User: What chemical problem does this site on the Stigmatella quinol monooxygenase YgiN pose for a nanobody?

Model: It is a largely helical surface where hydrophobic side chains lie among glutamates and other polar groups. A binder has to cover the greasy parts without leaving buried polar groups unpartnered. The structures and outcomes discussed here are a model's predictions, plausible but never checked by measurement.

User: The target is MTHKVCVVVRMKTKSGGEESLLQLMRMLKEQTLQEEGVIRYEPVQSQQDPTLFFLMEEWASETVLNTHLALPHMEKVFSELQALLAAPAEISLCRAVA

The starting nanobody is QVQLVESGGGLVQAGGSLRLSCAASGITFFGYLLAWYRQDPGKQRALVARISPIGSTDYDDSVKGRFTISRDNAKNTVHLQMNSLKPEDTAVYYCNAYNEANDVEYWGQGTQVTVSS

This is the structural model for those sequences.
């Protein structure tokens, strides 16, 4: 049985990068929801700290997630994130508890 | 042109440690599955350790608890920390990068690890 994979990503942008990260996340969500095997792809922004974003993901399998991360446009996304984030993104590989 | 360059191999006594490093030029490791393989004389290369783009790891049973694979996407490197080395760990070790979206694969030229008793 193929195991679903949950991922939570925490991103803290540099001061003044909030709108740029928001736009990157909107574009990435639109593209990612078209991919085979994505179940959930939801970027959110903290109401208490506008520089803090989270990305909640669910994928049909780890292979599907690996394929997503290997797509050509994801290299540019990684490069743009390096420029916008105050520190490297914090990635948590999770399992659903409910 | 793509090039993977391994370093950190050498001669070490049993019980010792080595840290292998692999650096890439011409590609960005970010989305690649990264691995270390070993080749014994007269045999095909065998998987030692693998790390996914997100950091999930898989190890050959013979090295679990002794070896640790890690990656640093910002520095474009992958490493193999080899502890509690045994003479049977003697082999040529190869860095490997594999793109699961398009099946492109790259290999380094290898680094010799020799563990004396």
């Amino acid at each position: 049985m193929t195991h679903k994979v949950c991922v939570v990503v925490r991103m803290k942008t540099k001061s003044g990068g909030e709108e740029s990260l928001l736009q990157l996340m909107r574009m990435l969500k639109e593209q990612t929801l078209q991919e085979e095997g994505v179940i959930r792809y939801e970027p959110v922004q903290s109401q208490q700290d506008p520089t803090l974003f989270f990305l909640m993901e669910e994928w049909a399998s780890e292979t599907v997630l690996n394929t997503h991360l290997a797509l050509p446009h994801m290299e540019k996304v990684f490069s743009e994130l390096q420029a916008l984030l105050a520190a490297p993104a914090e990635i948590s590989l999770c399992r659903a508890v409910a | 042109q793509v090039q993977l360059v391994e370093s950190g191999g050498g001669l070490v006594q049993a019980g010792g440690s080595l840290r292998l490093s692999c650096a890439a030029s011409g590609i960005t490791f970010f989305g690649y599955l990264l691995a270390w393989y070993r080749q014994d004389p007269g045999k095909q290369r065998a998987l030692v350790a693998r790390i996914s783009p997100i950091g999930s790891t898989d190890y050959d049973d013979s090295v679990k608890g002794r070896f640790t694979i890690s990656r640093d996407n910002a520095k474009n490197t992958v490493h193999l920390q080899m502890n509690s080395l045994k003479p049977e760990d003697t082999a040529v070790y190869y860095c490997n990068a594999y793109n699961e979206a398009n099946d492109v694969e790259y290999w380094g030229q290898g680094t010799q690890v020799t563990v004396s008793s």

Numbering runs sequentially along each chain. Replacements are always in the binder, and the residues they contact are the target's.

Round one is G31W/P53Y/I54V/S56V. G31 grazes N66, L69 and A70, P53 rests on N66 and L69, I54 meets L65 and I91, and S56 hydrogen-bonds to E62. What happens?

Model: The variant ranks far worse than the start, which remains the parent sequence. No reliable pose emerges; two large aromatics may crowd the helix around L69.

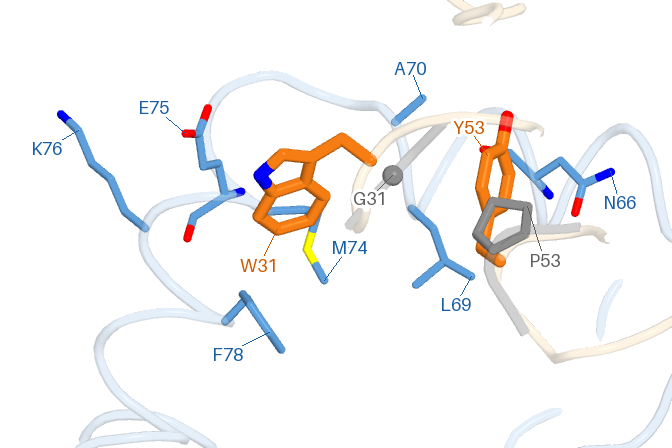
G31W and P53Y are overlaid on the earlier pose near N66, L69 and A70, with old side chains gray, new ones orange and target residues blue. Each close-up shows one of several predicted models, with close polar atoms joined by dashes; a bond that most other predictions lack is treated as absent in the text.

User: What about F30G/G31E/S56Y/A101G? F30 in CDR1 lies against L69, M74 and F78, and A101 in CDR3 against A70 and L71.

Model: It is predicted to bind much more weakly, with no dependable placement. Both glycines remove nonpolar contact surface, a possible cause.

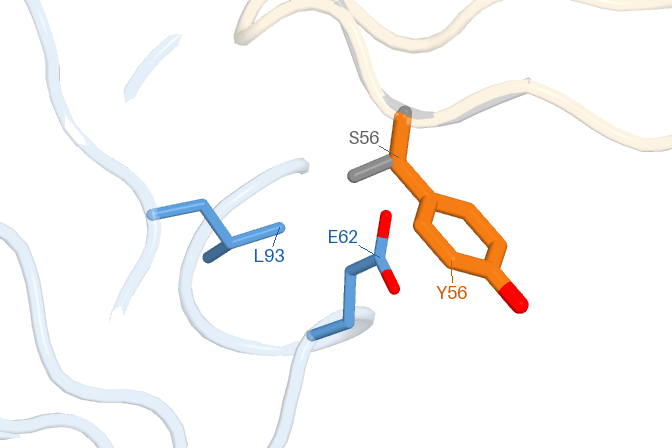
S56Y is overlaid on the earlier pose beside E62 and L93.

User: F30L/L33F/S52P/I54L changes F30 and I54 again, plus L33, which brushes N66, and S52, which brushes E62 and N66.

Model: This is computed to be strongly unfavorable, and the pose is uncertain. The leucines preserve hydrophobicity, so shape may matter, though proline could also distort CDR2.

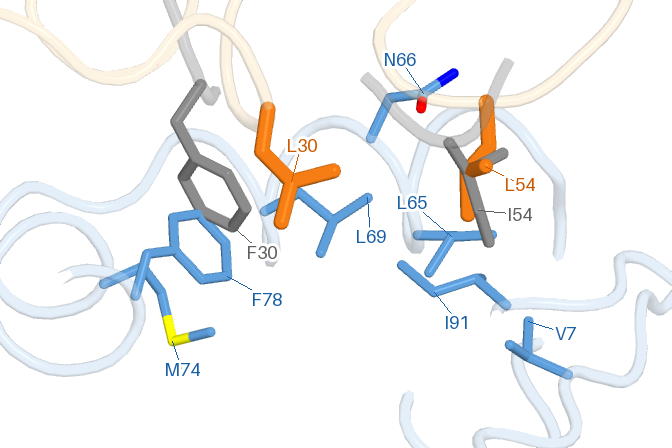
I54L and F30L appear with L65, L69, M74, F78 and I91.

User: And Y32K/S56R/E100A? Y32 has no steady contact, S56 bonds to E62, and E100 skims T63, N66, T67 and A70.

Model: This ranks better and becomes the parent sequence. K32 forms a salt bridge with E75, R56 lies along E62 and forms another, and A100 sits against N66. Binder T28 loses its hydrogen bond to E75 and its F78 contact, and binder N99 its bond to the A70 backbone. Charge complementarity probably outweighs those losses, although no replacement is tested alone.

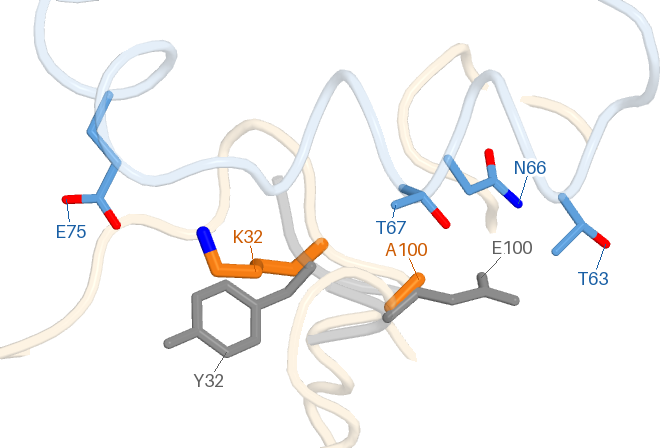
E100A and Y32K are shown with T63, N66, T67 and E75.

User: Next is F30L/L33V/I54A. In this parent sequence, F30 contacts M74 and F78, L33 contacts N66, and I54 reaches L65, I91 and L93.

Model: A much weaker binder is expected, without a credible pose. All three side chains shrink, possibly leaving gaps.

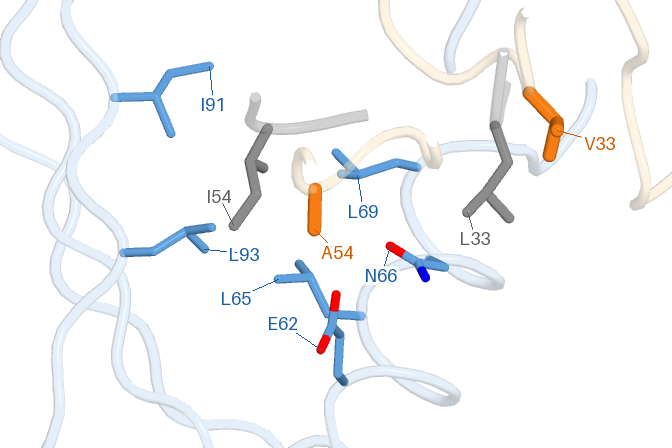
I54A and L33V appear with L65, N66, I91 and L93.

User: How does T28N/L33M/S52W/R56D fare? T28 touches E75, L33 touches N66, S52 grazes E62, and R56 pairs with it.

Model: It ranks far worse. N28 keeps the E75 contact and W52 gains N66, but M33, A100 and A101 of the binder lose their contacts. D56 puts a negative charge near E62, likely turning attraction into repulsion.

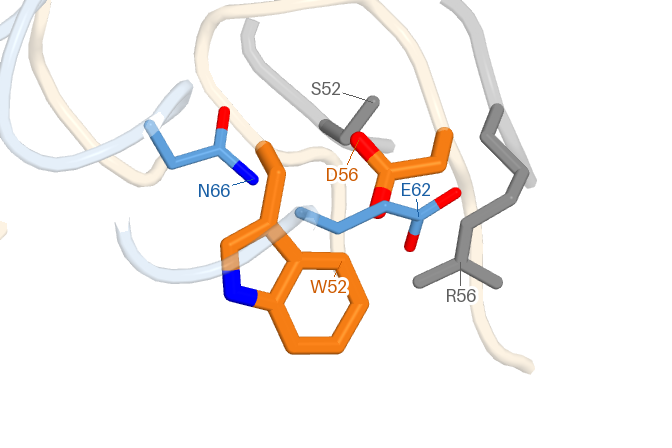
R56D and S52W are drawn with E62 and N66.

User: Consider L33I/S52T/I54V/Y98H. L33 meets N66, S52 grazes E62, I54 covers L65, I91 and L93, and Y98 has no stable partner.

Model: This is predicted to bind more tightly and is carried forward as the parent sequence. I33 and V54 keep the same partners, T52 brushes E62 and N66, H98 makes no steady contact, and binder A101 loses L71. The contacts do not explain the gain; beta-branched residues might steady the loops. I54V also appeared in round one, so its company evidently matters.

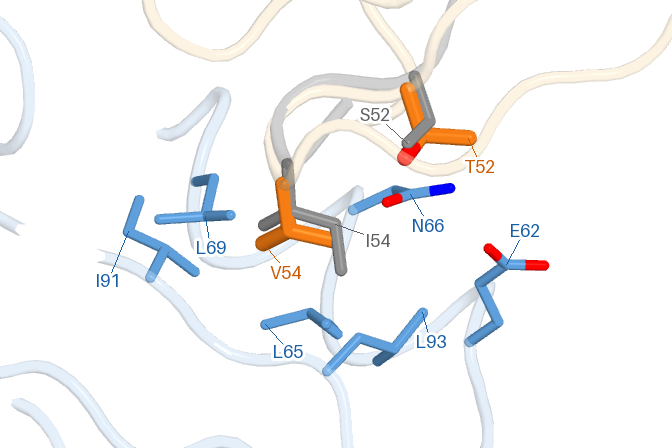
I54V and S52T are shown with E62, L65, N66, I91 and L93.

User: What of F30K/V54F/A100Q? F30 contacts M74 and F78, V54 the L65, I91 and L93 patch, and A100 contacts N66.

Model: The combination is computed to be highly unfavorable, with no settled pose. Lysine brings charge to a greasy surface, and phenylalanine may be too large at 54.

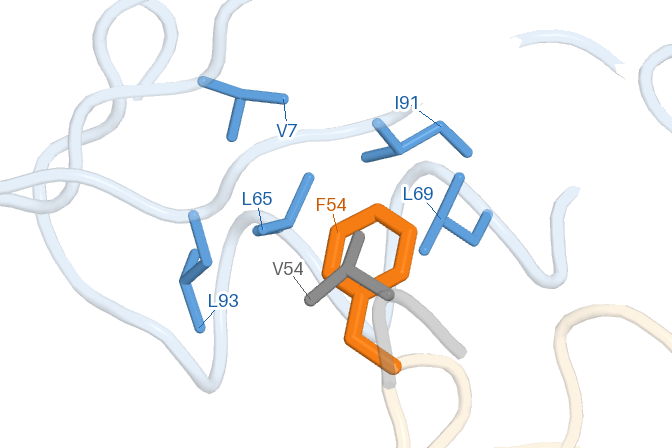
V54F is drawn among V7, L65, L69, I91 and L93.

User: F30I/G31S/P53D/R56E alters F30 again, G31 and P53 beside N66 and L69, and R56, which now touches L93 as well as bridging to E62.

Model: Much weaker binding is predicted, and the placement is unreliable. Two new acids near an acidic site may contribute, particularly D53, which would face hydrophobic L69.

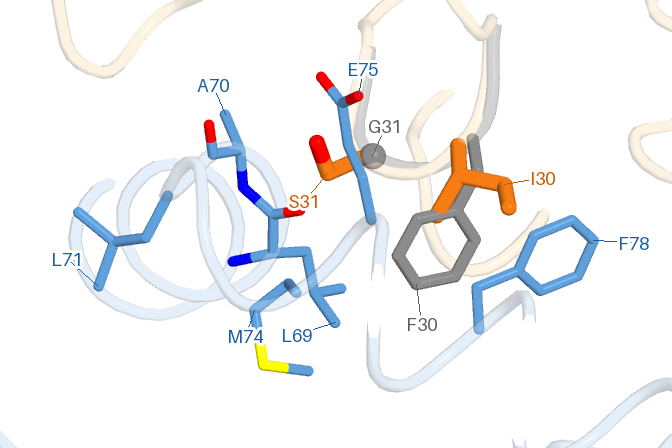
F30I and G31S are overlaid on the earlier pose near L69, A70, M74 and F78.

User: And F29L/P53L/R56S? F29 has no lasting contact, P53 lies against N66 and L69, and R56 engages E62 and L93.

Model: It ranks far below the parent sequence and finds no trustworthy pose. Serine cannot form the salt bridge, and losing proline may loosen CDR2.

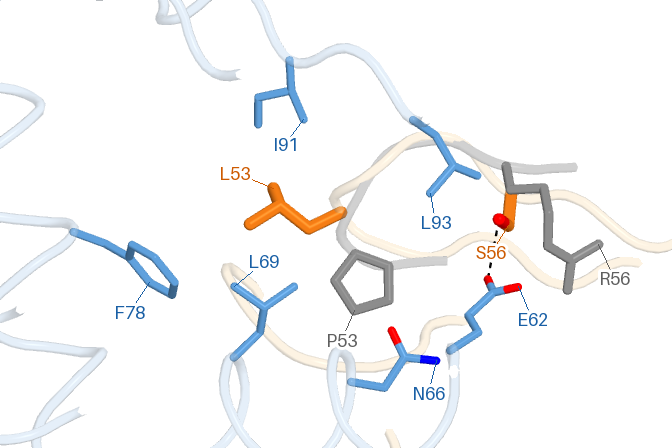
P53L and R56S appear with E62, N66, L69 and L93.

User: P53I/R56M/A101T changes those same two CDR2 residues, along with A101, which touches A70.

Model: This is expected to be a far weaker binder, its position unresolved. Methionine offers length without charge, which may be insufficient beside E62, but the other replacements could be responsible.

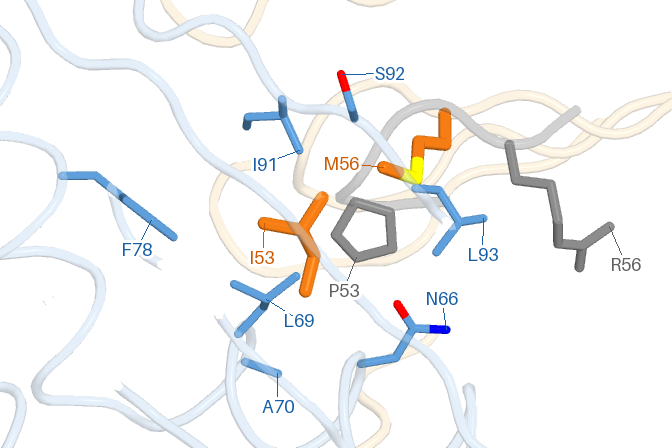
P53I and R56M are shown with N66, L69, I91 and L93.

User: What about G31R/I33V/T52R/R56K? G31 and T52 lightly touch the helix around N66, I33 rests against N66, and R56 bridges to E62.

Model: The prediction is much weaker binding, with no convincing pose. Extra positive charge is apparently not enough; arginines may not fit where small residues already reach the target.

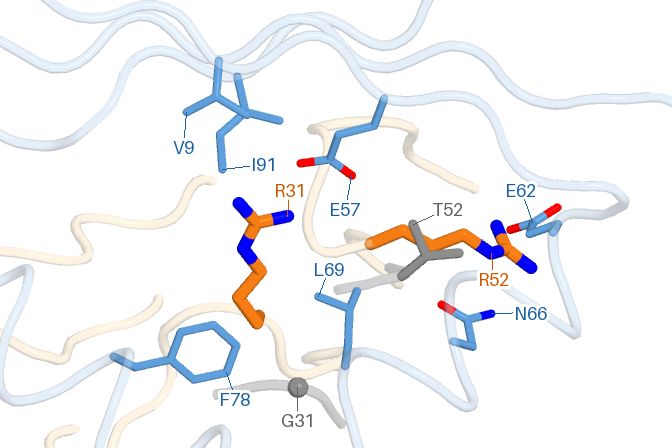
G31R and T52R are drawn with E57, E62, N66 and L69.

User: In G31V/N99R/A101D, all the old residues neighbor A70: G31 and N99 skim it, and A101 sits against it.

Model: That is computed to be very unfavorable, and no firm pose results. Valine may crowd the helix, while aspartate is a poor partner for a methyl group.

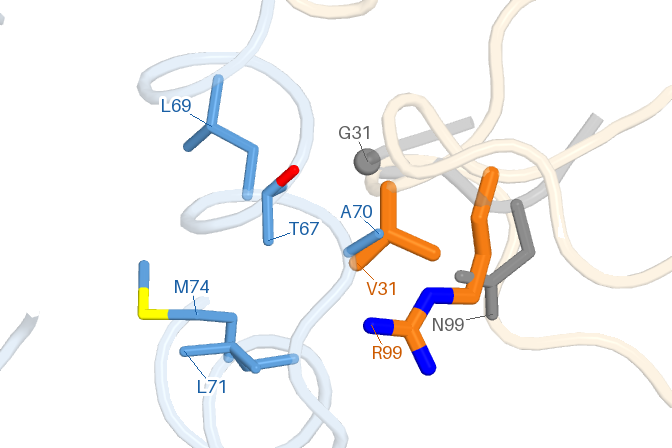
G31V and N99R are overlaid on the earlier pose near T67, L69, A70 and L71.

User: Then T52S/R56N/A100T/A101L? T52 grazes E62 and N66, R56 holds E62 and L93, A100 meets N66, and A101 meets A70.

Model: It ranks far worse. S52 and N56 both hydrogen-bond to E62, and L101 contacts A70 and L71, but T100 has no steady partner and binder V54 loses I91. Neutral hydrogen bonds perhaps cannot make up for the lost salt bridge and packing.

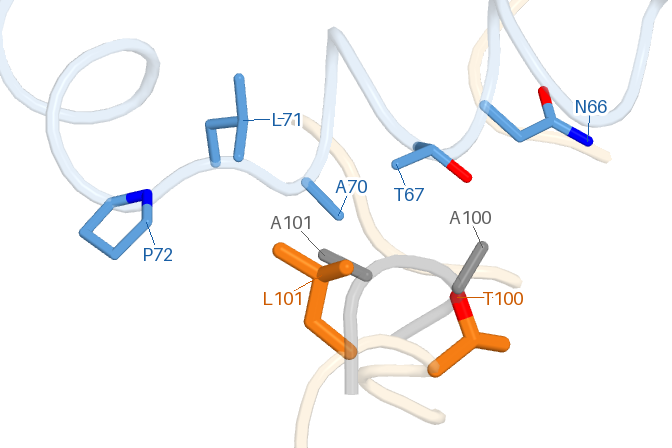
A101L and A100T appear with N66, T67, A70 and L71.

User: How about F30L/G31H/T52A/A101V? F30 covers M74 and F78, G31 and T52 brush the helix around N66, and A101 touches A70.

Model: A far weaker binder is expected, with its pose in doubt. Losing the ring at 30 or adding bulk at 31 could each contribute.

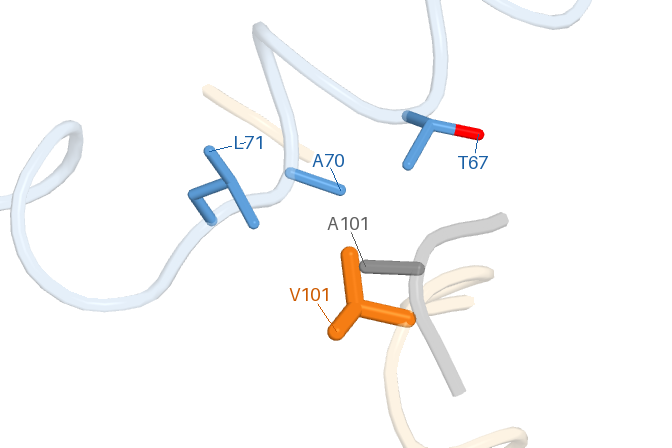
A101V is shown beside T67, A70 and L71.

User: And F30S/I33L/R56E? F30 contacts M74 and F78, I33 contacts N66, and R56 contacts E62 and L93.

Model: It ranks worse, so the parent sequence stands. S30 retains only F78, L33 just grazes N66, and E56 keeps L93 without the salt bridge. Binder P53, V54 and N73 lose N66, L65 and F78 respectively. Reduced packing and charge pairing probably cost it. This milder decline suggests that R56E alone does not explain round nine.

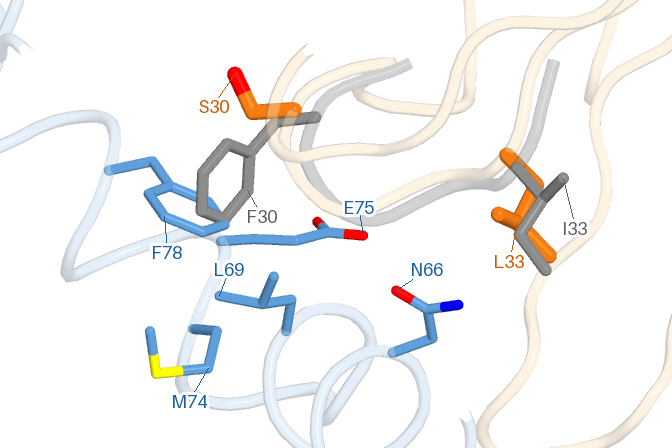
F30S and I33L are drawn with N66, L69, M74 and F78.

User: Which design is best overall?

Model: The one from round seven, carrying Y32K/L33I/S52T/I54V/S56R/Y98H/E100A. It has a confidently modelled interface and is predicted to bind far more tightly than the start.

Its sequence is QVQLVESGGGLVQAGGSLRLSCAASGITFFGKILAWYRQDPGKQRALVARITPVGRTDYDDSVKGRFTISRDNAKNTVHLQMNSLKPEDTAVYYCNAHNAANDVEYWGQGTQVTVSS

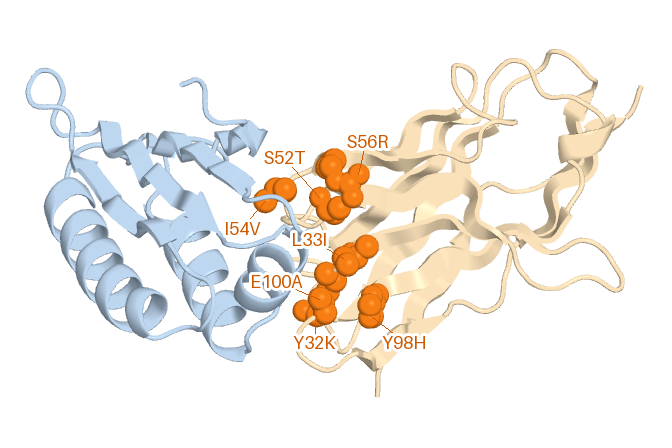
The whole final complex shows the target pale blue, the binder pale orange and side chains that differ from the start as orange spheres.

User: So what does this target want from a binder?

Model: The predictions favor a hydrophobic center flanked by positive charges. Binder F30 covers target M74 and F78, with framework N73 also against F78. Compact P53 meets N66 and L69, and a modest branched side chain, V54, meets L65, I91 and L93. K32 and R56 pair with target E75 and E62. I33 and small A100 rest against N66, A101 against A70, and T28 against E75.

Since replacements always came in groups, individual preferences remain inferences. The predictions favor keeping binder F30, G31, P53 and A101, and avoiding acids at 56, bulky residues at 31 and 52, and charges against the hydrophobic patches.